# Nanobody substitutions against a Paenibacillus WGR domain-containing protein

Target, a WGR domain-containing protein from Paenibacillus: MMTIRHSIACDGSDVLVRETGLRSFEVSIQARINPLGKGNVLETFAGLEEAVAAAEHFCKLHAAAKEQGYHLEEGYFVKVDKPKHHVGRLLQERKSPDDLAALLLAQI

Starting nanobody binder, numbered sequentially along the chain: QVQLQESGGGLVQAGGSLRLSCAASGSTVSSNYVTWYRQAPGKQREWVATMYKDGFADYASSVEGRFTLSRDNAKNTVYLQMNSLKPEDTAVYYCNLLENKTPYWGQGTQVTVSS

A model of the two together, with the target as the first chain:
């Protein structure tokens, strides 16, 4: 069913682009030390190039969120007592790492 | 310049419903994140819900399933439909709009849920 079309090493994890059907490309993250897992789906895209760009973009967003004390949980950037942020929506919006950092700093 | 006005608060019996409105001027609700927070007396401000630019909504676990965000772009307004209200939902509710890294706040609307 799924064909891996792209893979990116990202801070101890792999970000995968899988072709899951006609014009369906799933971006997911999988911990390298837990190869048994299916990973966590971040978002699905209709085009391969769009999905690959989103996978590469995710690594930058993840680094920016981590600098602000957020961690990834079930497709969200989360931090205690802060609003959670849906990663797939951030990728669809093509939010820059700097804009994400500003968003996270403005949160109370 | 950017101004937000909350409305729709009031006194309601437990199990009742209210719809809050956040009307914006000077900025567009569909181009920005709009977030609801609430603050009960003596407590820190608590996140309630966020509306994303594409209309997707996320909710705090304490309100998920009971509260629903919606948006009317023609009126430049975000709504928070609050159903099955509980006394612990009593708070001043604030909307926030984040435009170009700057947060804007309304003055809040009081919601009181009696048992």
């Amino acid at each position: 069913m799924m064909t891996i079309r792209h893979s990116i090493a990202c801070d101890g994890s792999d970000v995968l682009v899988r072709e899951t059907g006609l014009r369906s490309f799933e971006v997911s993250i999988q911990a390298r030390i837990n190869p048994l897992g299916k990973g966590n789906v971040l978002e699905t895209f209709a085009g391969l190039e769009e999905a690959v760009a989103a996978a590469e973009h995710f690594c930058k967003l993840h680094a920016a969120a981590k600098e602000q004390g957020y961690h990834l949980e079930e497709g969200y950037f989360v931090k205690v007592d802060k609003p959670k942020h849906h990663v797939g929506r951030l990728l669809q919006e093509r939010k820059s790492p700097d804009d994400l950092a500003a968003l996270l700093l403005a949160q109370i | 310049q950017v101004q937000l006005q909350e409305s729709g608060g009031g006194l309601v019996q437990a199990g009742g419903s209210l719809r809050l409105s956040c009307a914006a001027s000077g900025s567009t609700v569909s181009s920005n994140y709009v977030t609801w927070y609430r603050q009960a007396p003596g407590k820190q401000r608590e996140w309630v819900a966020t509306m994303y630019k594409d209309g997707f909504a996320d909710y705090a676990s304490s309100v998920e399933g009971r509260f629903t965000l919606s948006r009317d772009n023609a009126k430049n307004t975000v709504y928070l439909q609050m159903n099955s209200l509980k006394p612990e939902d009593t708070a001043v509710y604030y909307c926030n709009l984040l435009e170009n890294k700057t947060p804007y706040w309304g003055q809040g609307t009081q919601v009181t849920v009696s048992s």

All structures and outcomes here came from computational prediction, and none was measured.

## Step 1: leucine in place of Phe56

Leucine in place of the binder's Phe56, in CDR2, was computed to be strongly unfavorable. The phenyl ring had rested against target His86 and Arg89, whereas the variant could not be placed reliably on the target. Leucine is also hydrophobic, so the missing feature was probably the flat aromatic face, which suits histidine and arginine neighbors.

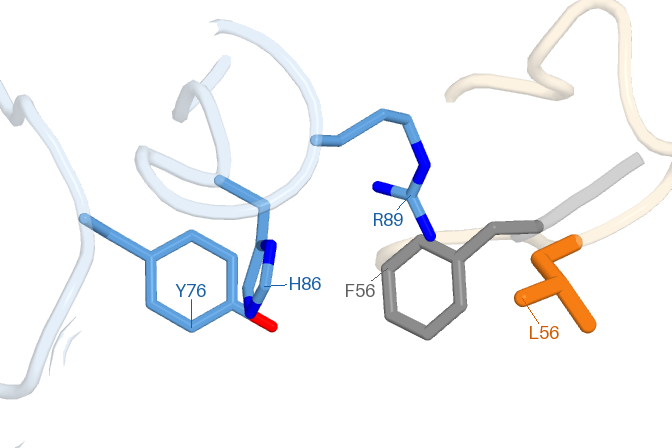
Leucine (orange) in place of binder Phe56 (gray), with target Tyr76, His86 and Arg89 (blue). Only one of the repeated predictions is pictured each time, with dashes for its possible hydrogen bonds; some don't hold up in repeat predictions, and the text doesn't count them.

## Step 2: valine in place of Leu98

Predicted binding was stronger with valine in place of Leu98 in the binder's CDR3. Leucine had touched target Leu103, and valine kept that contact while adding target Ala106. The shorter, branched side chain may have fitted more closely against this nonpolar stretch of helix. The variant became the running best.

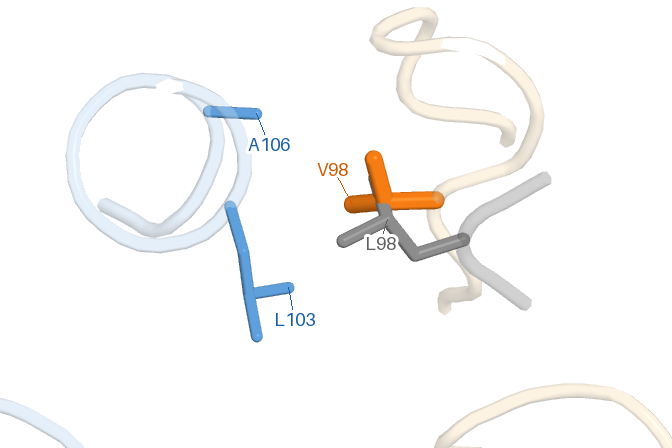
Valine in place of binder Leu98, with target Leu103 and Ala106.

## Step 3: glutamate in place of Gly55 and phenylalanine in place of Tyr59

Two CDR2 substitutions, glutamate in place of Gly55 and phenylalanine in place of Tyr59, were together computed to be favorable. Position 55 had no stable contact before or after, and both rings at 59 only grazed target Lys84. Elsewhere, binder Tyr33 gained packing with target Leu90, and binder Arg45 regained it with target Ile108. The benefit may have been indirect, and neither substitution could be credited alone. Both were carried forward.

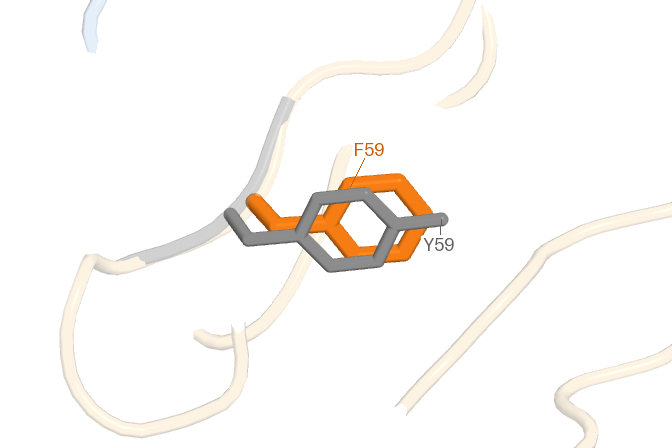
Phenylalanine in place of binder Tyr59, with no target residue near enough to draw.

## Step 4: arginine in place of Lys101

Arginine in place of Lys101, in the binder's CDR3, left predicted binding essentially unchanged. Lysine had lain against target Ala102. Arginine did too, while also reaching target Asp98 and forming a salt bridge with target Asp99. A positive side chain suits this acidic patch, but the extra contacts brought no clear advantage, and Lys101 stayed.

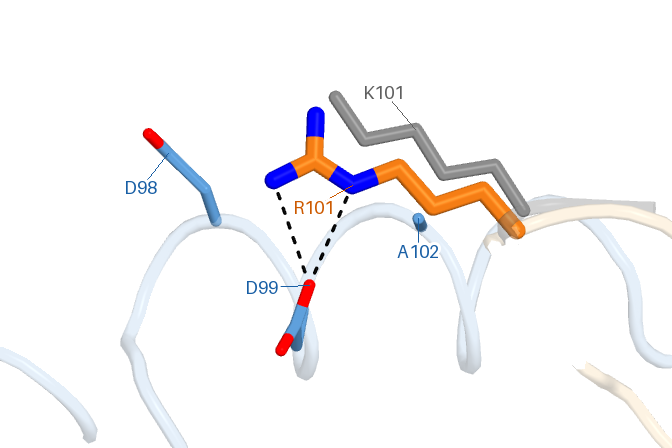
Arginine in place of binder Lys101, with target Asp98, Asp99 and Ala102.

## Step 5: asparagine in place of Tyr52

With asparagine in place of the binder's CDR2 residue Tyr52, predicted binding was much weaker. Tyrosine had hydrogen-bonded to the backbone of target His86 and packed against His86 and Arg89. The variant had no dependable binding pose. A small amide can form hydrogen bonds, but it presumably lacked the reach and broad surface of the ring.

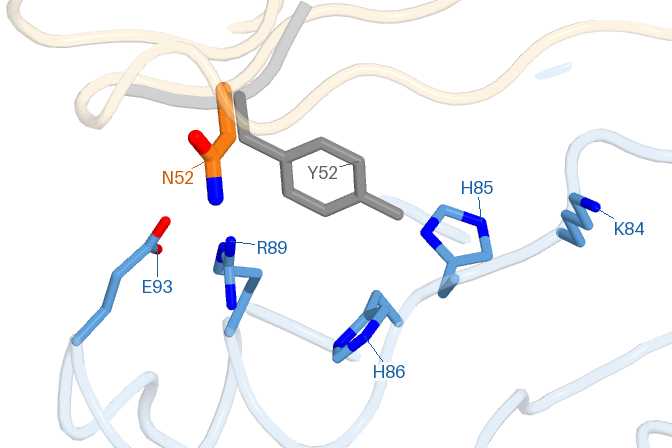
Asparagine in place of binder Tyr52, laid onto the earlier design's pose, with target Lys84, His85, His86, Arg89 and Glu93.

## Step 6: threonine in place of Phe56

Threonine in place of binder Phe56 was computed to be highly unfavorable. As with leucine, the model found no trustworthy arrangement of the complex. Neither a hydrophobic chain nor a small polar one replaced the ring, which supported the idea that target His86 and Arg89 favor an aromatic partner.

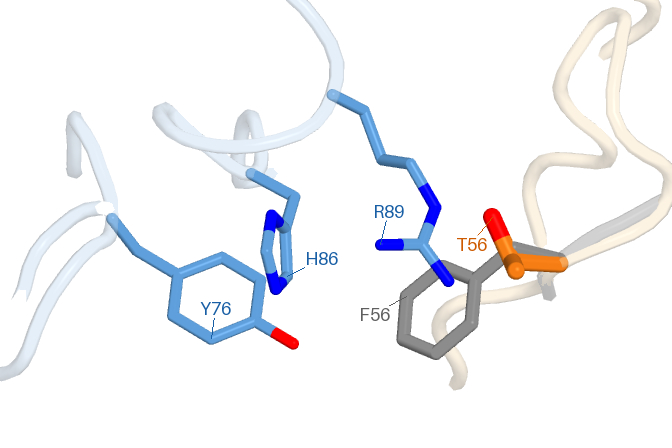
Threonine in place of binder Phe56, laid onto the earlier design's pose, with target Tyr76, His86 and Arg89.

## Step 7: histidine in place of Tyr33

Histidine in place of Tyr33, in the binder's CDR1, gave stronger predicted binding. Tyrosine had touched target Leu90, Glu93, Lys95 and Leu103, with a hydrogen bond to Glu93. Histidine kept only the packing and hydrogen bond with Glu93. Meanwhile, binder Asp54 gained packing with target Arg89, and binder Lys101 formed a salt bridge with target Asp99. The smaller ring may have let the surrounding loops settle better. This design became the running best.

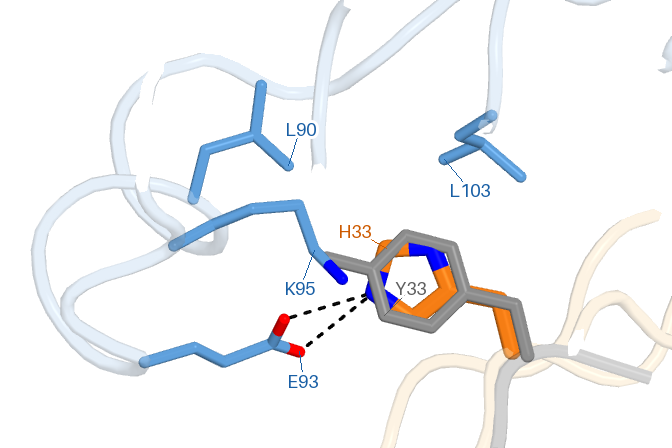
Histidine in place of binder Tyr33, with target Leu90, Glu93, Lys95 and Leu103.

## Step 8: asparagine in place of Asp58

Predicted binding became far weaker with asparagine in place of Asp58 in the binder's CDR2. Aspartate had hydrogen-bonded to target Tyr76 and packed against Tyr76 and Lys84. Asparagine still touched Tyr76 but bonded to the backbone of Lys84 instead, and binder Asp54 lost its packing with target Arg89. Since the two side chains are similar in size, the lost charge or altered hydrogen bonding was a plausible cause.

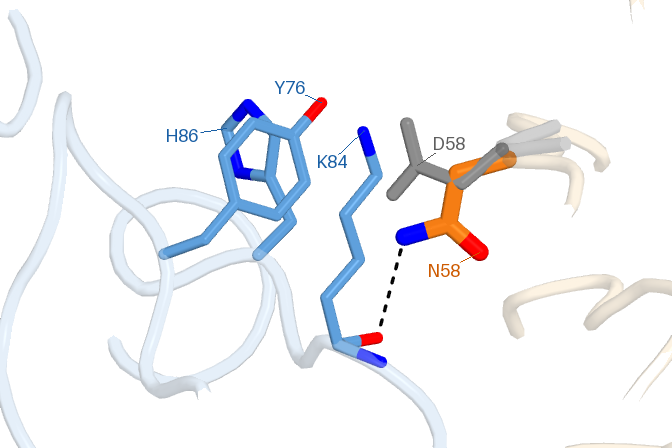
Asparagine in place of binder Asp58, with target Tyr76, Lys84 and His86.

## Step 9: threonine in place of Asp58

Threonine in place of binder Asp58 was also computed to be strongly unfavorable. It preserved the packing against target Tyr76 and Lys84, but neither the hydrogen bond to Tyr76 nor the negative charge. Occupying the space was apparently not enough.

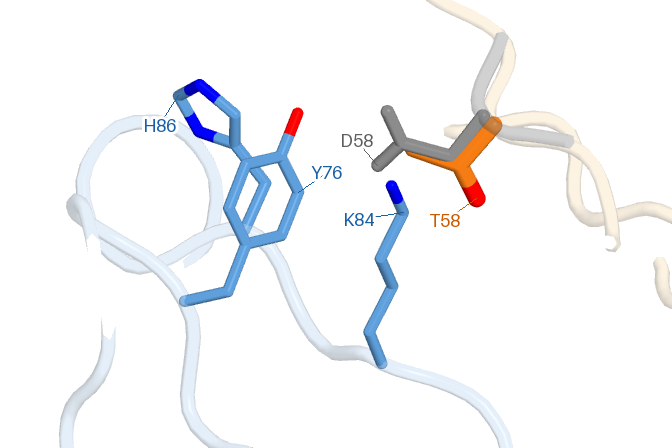
Threonine in place of binder Asp58, with target Tyr76, Lys84 and His86.

## Step 10: glutamate in place of Asp58

Glutamate in place of binder Asp58 made predicted binding much weaker. It retained the charge, the hydrogen bond to target Tyr76 and the packing against Tyr76 and Lys84, so the contacts did not explain the result. Taken together, the variants suggested a need for a carboxylate at precisely aspartate's reach. Asp58 was kept.

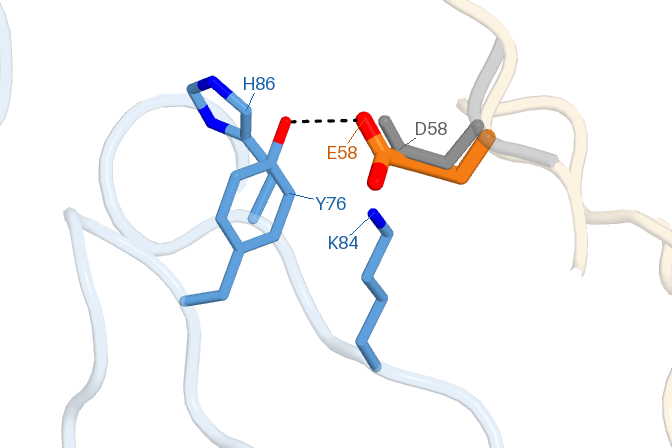
Glutamate in place of binder Asp58, with target Tyr76, Lys84 and His86.

## Step 11: arginine in place of Lys101, alongside His33

Arginine in place of binder Lys101, now in the design carrying His33, was computed to be neutral. Lysine already bridged to target Asp99 and touched target Ala102. Arginine reproduced both contacts and added packing with target Asp98. Either positive residue seemed adequate, and the running best kept lysine.

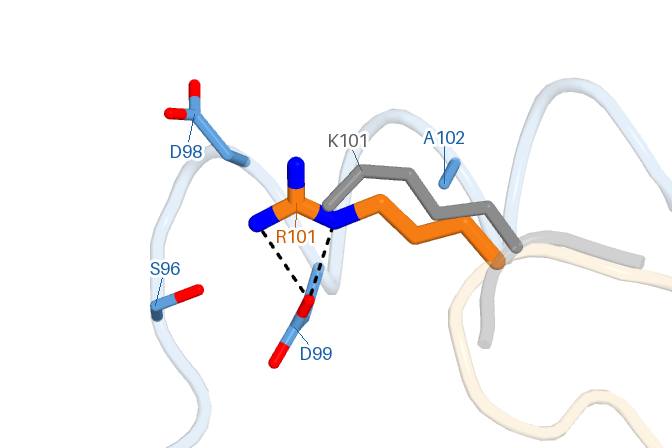
Arginine in place of binder Lys101, with target Ser96, Asp98, Asp99 and Ala102.

## Step 12: glycine in place of Asn100

Glycine in place of Asn100, in the binder's CDR3, made little difference to predicted binding. Asparagine had no lasting contact, and glycine merely brushed target Ala102. Binder Tyr37 gained packing with target Ile108, while binder Asp54 lost its packing with target Arg89 and binder Lys101 lost its salt bridge to target Asp99. These shifts may have offset one another, and the substitution was not kept.

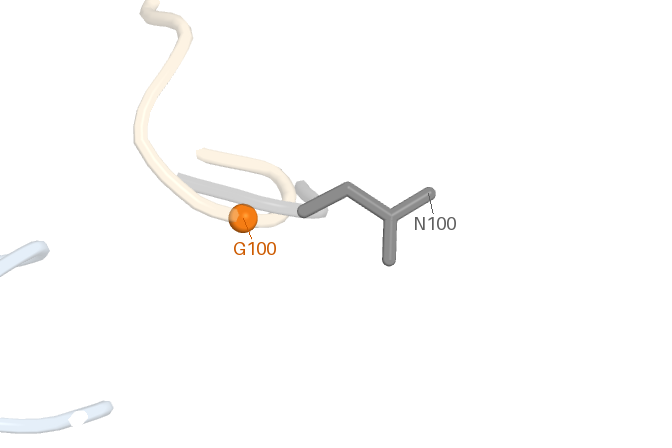
Glycine in place of binder Asn100, with no target residue near enough to draw.

## Step 13: glutamine in place of Tyr52

Glutamine in place of binder Tyr52 was computed to be very unfavorable. The variant yielded no reliable pose, so its contacts could not be assessed. Although longer than asparagine, glutamine likewise seemed unable to replace a ring that both packed against target His86 and Arg89 and held a hydroxyl to the His86 backbone.

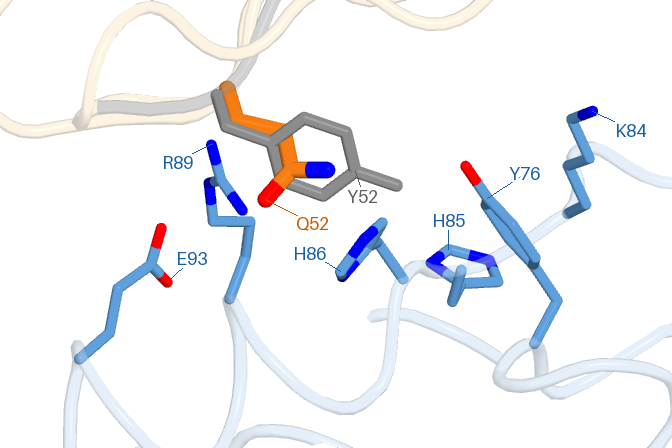
Glutamine in place of binder Tyr52, laid onto the earlier design's pose, with target Tyr76, Lys84, His85, His86, Arg89 and Glu93.

## Step 14: glycine in place of Thr35

Predicted binding stayed about the same with glycine in place of Thr35 in the binder's CDR1. Threonine had only skimmed target Gln107, and glycine made no consistent contact. The side chain probably contributed little to the interface, but removing it offered no gain, so Thr35 remained.

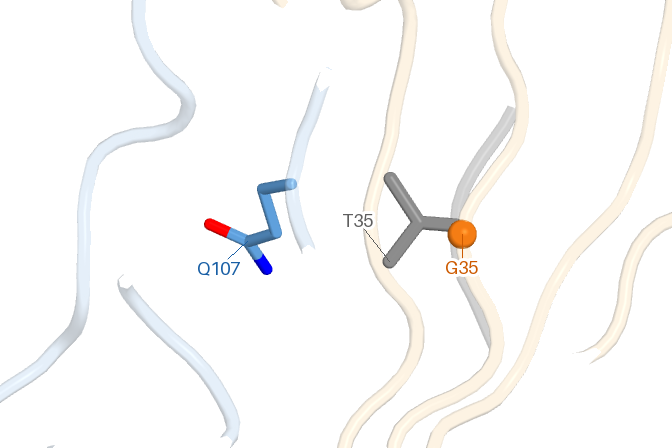
Glycine in place of binder Thr35, with target Gln107.

## Step 15: histidine in place of Lys53

Histidine in place of Lys53, in the binder's CDR2, was computed to be roughly neutral. Lysine had packed against target Glu93, with its positive charge near that of target Lys95. Histidine kept the packing and hydrogen-bonded to Lys95, and its backbone bonded to Glu93. Binder His33 also reached target Lys95, and binder Val98 reached target Ala102. The contacts did not explain the lack of benefit, and the running best was unchanged.

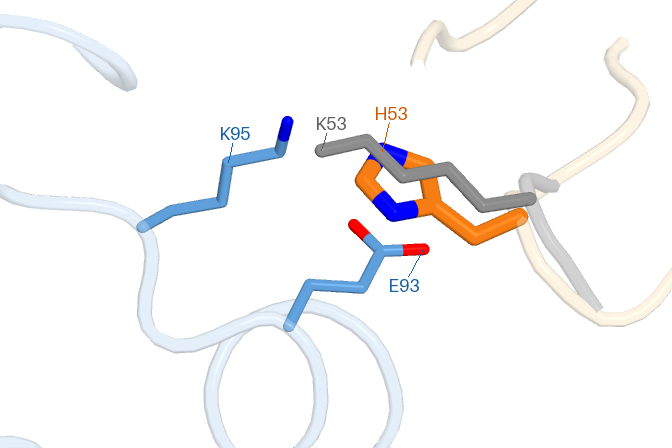
Histidine in place of binder Lys53, with target Glu93 and Lys95.

## Step 16: glutamine in place of Lys53

With glutamine in place of binder Lys53, predicted binding again held level. Glutamine packed against target Glu93 and bonded to it through its own backbone, and binder His33 and Val98 gained the same contacts as in the previous step. Both replacements removed the like-charge pairing with target Lys95, so that repulsion was probably minor or offset by lysine's attraction to Glu93. Lys53 stayed.

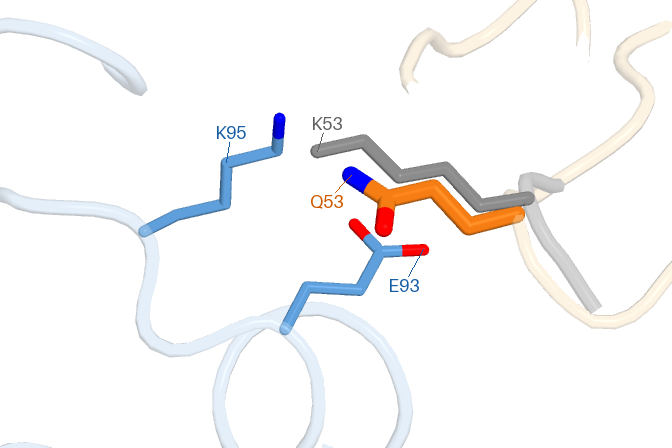
Glutamine in place of binder Lys53, with target Glu93 and Lys95.

## The final design

The best design overall carried His33, Glu55, Phe59 and Val98. Its predicted binding was much stronger than that of the starting nanobody, and its interface was modelled with confidence.

Final sequence: QVQLQESGGGLVQAGGSLRLSCAASGSTVSSNHVTWYRQAPGKQREWVATMYKDEFADFASSVEGRFTLSRDNAKNTVYLQMNSLKPEDTAVYYCNLVENKTPYWGQGTQVTVSS

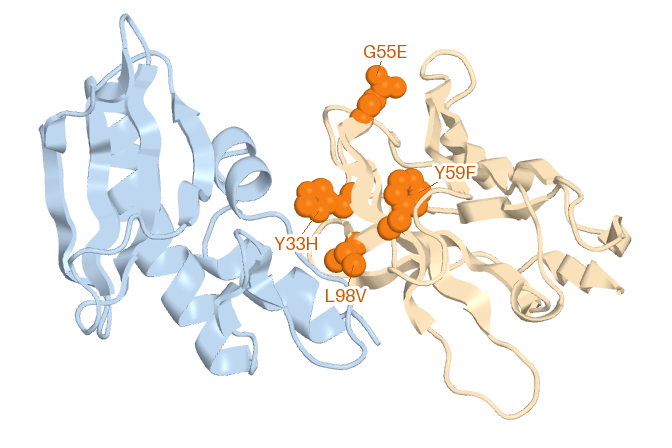
The final complex, with the target in pale blue, the binder in pale orange and the side chains that differ from the start as orange spheres.

## What this target wants from a binder

The predictions placed the strictest demands on the binder's CDR2. They favored aromatic Tyr52 and Phe56 against target His86 and Arg89, and specifically aspartate at 58, hydrogen-bonded to target Tyr76 beside Lys84. Binder Asp54 added a salt bridge to target Arg89, though it was never varied.

Elsewhere, the predictions favored compact side chains: histidine at binder position 33, bonded to target Glu93, and valine at 98, against target Leu103 and Ala106. Lysine and arginine served equally at binder position 101, near target Asp99. Glu55 and Phe59 were supported only as a pair. The binder's framework residues Tyr37, Arg45, Trp47 and Trp105 covered target Pro83, Lys84 and Ile108, but their importance was untested.

Binder positions 35, 53 and 100 tolerated the replacements tried, and extra contacts alone did not reliably strengthen predicted binding. The changes to avoid, according to the predictions, were losing the ring at 52 or 56 and replacing Asp58, even with its close relatives asparagine and glutamate.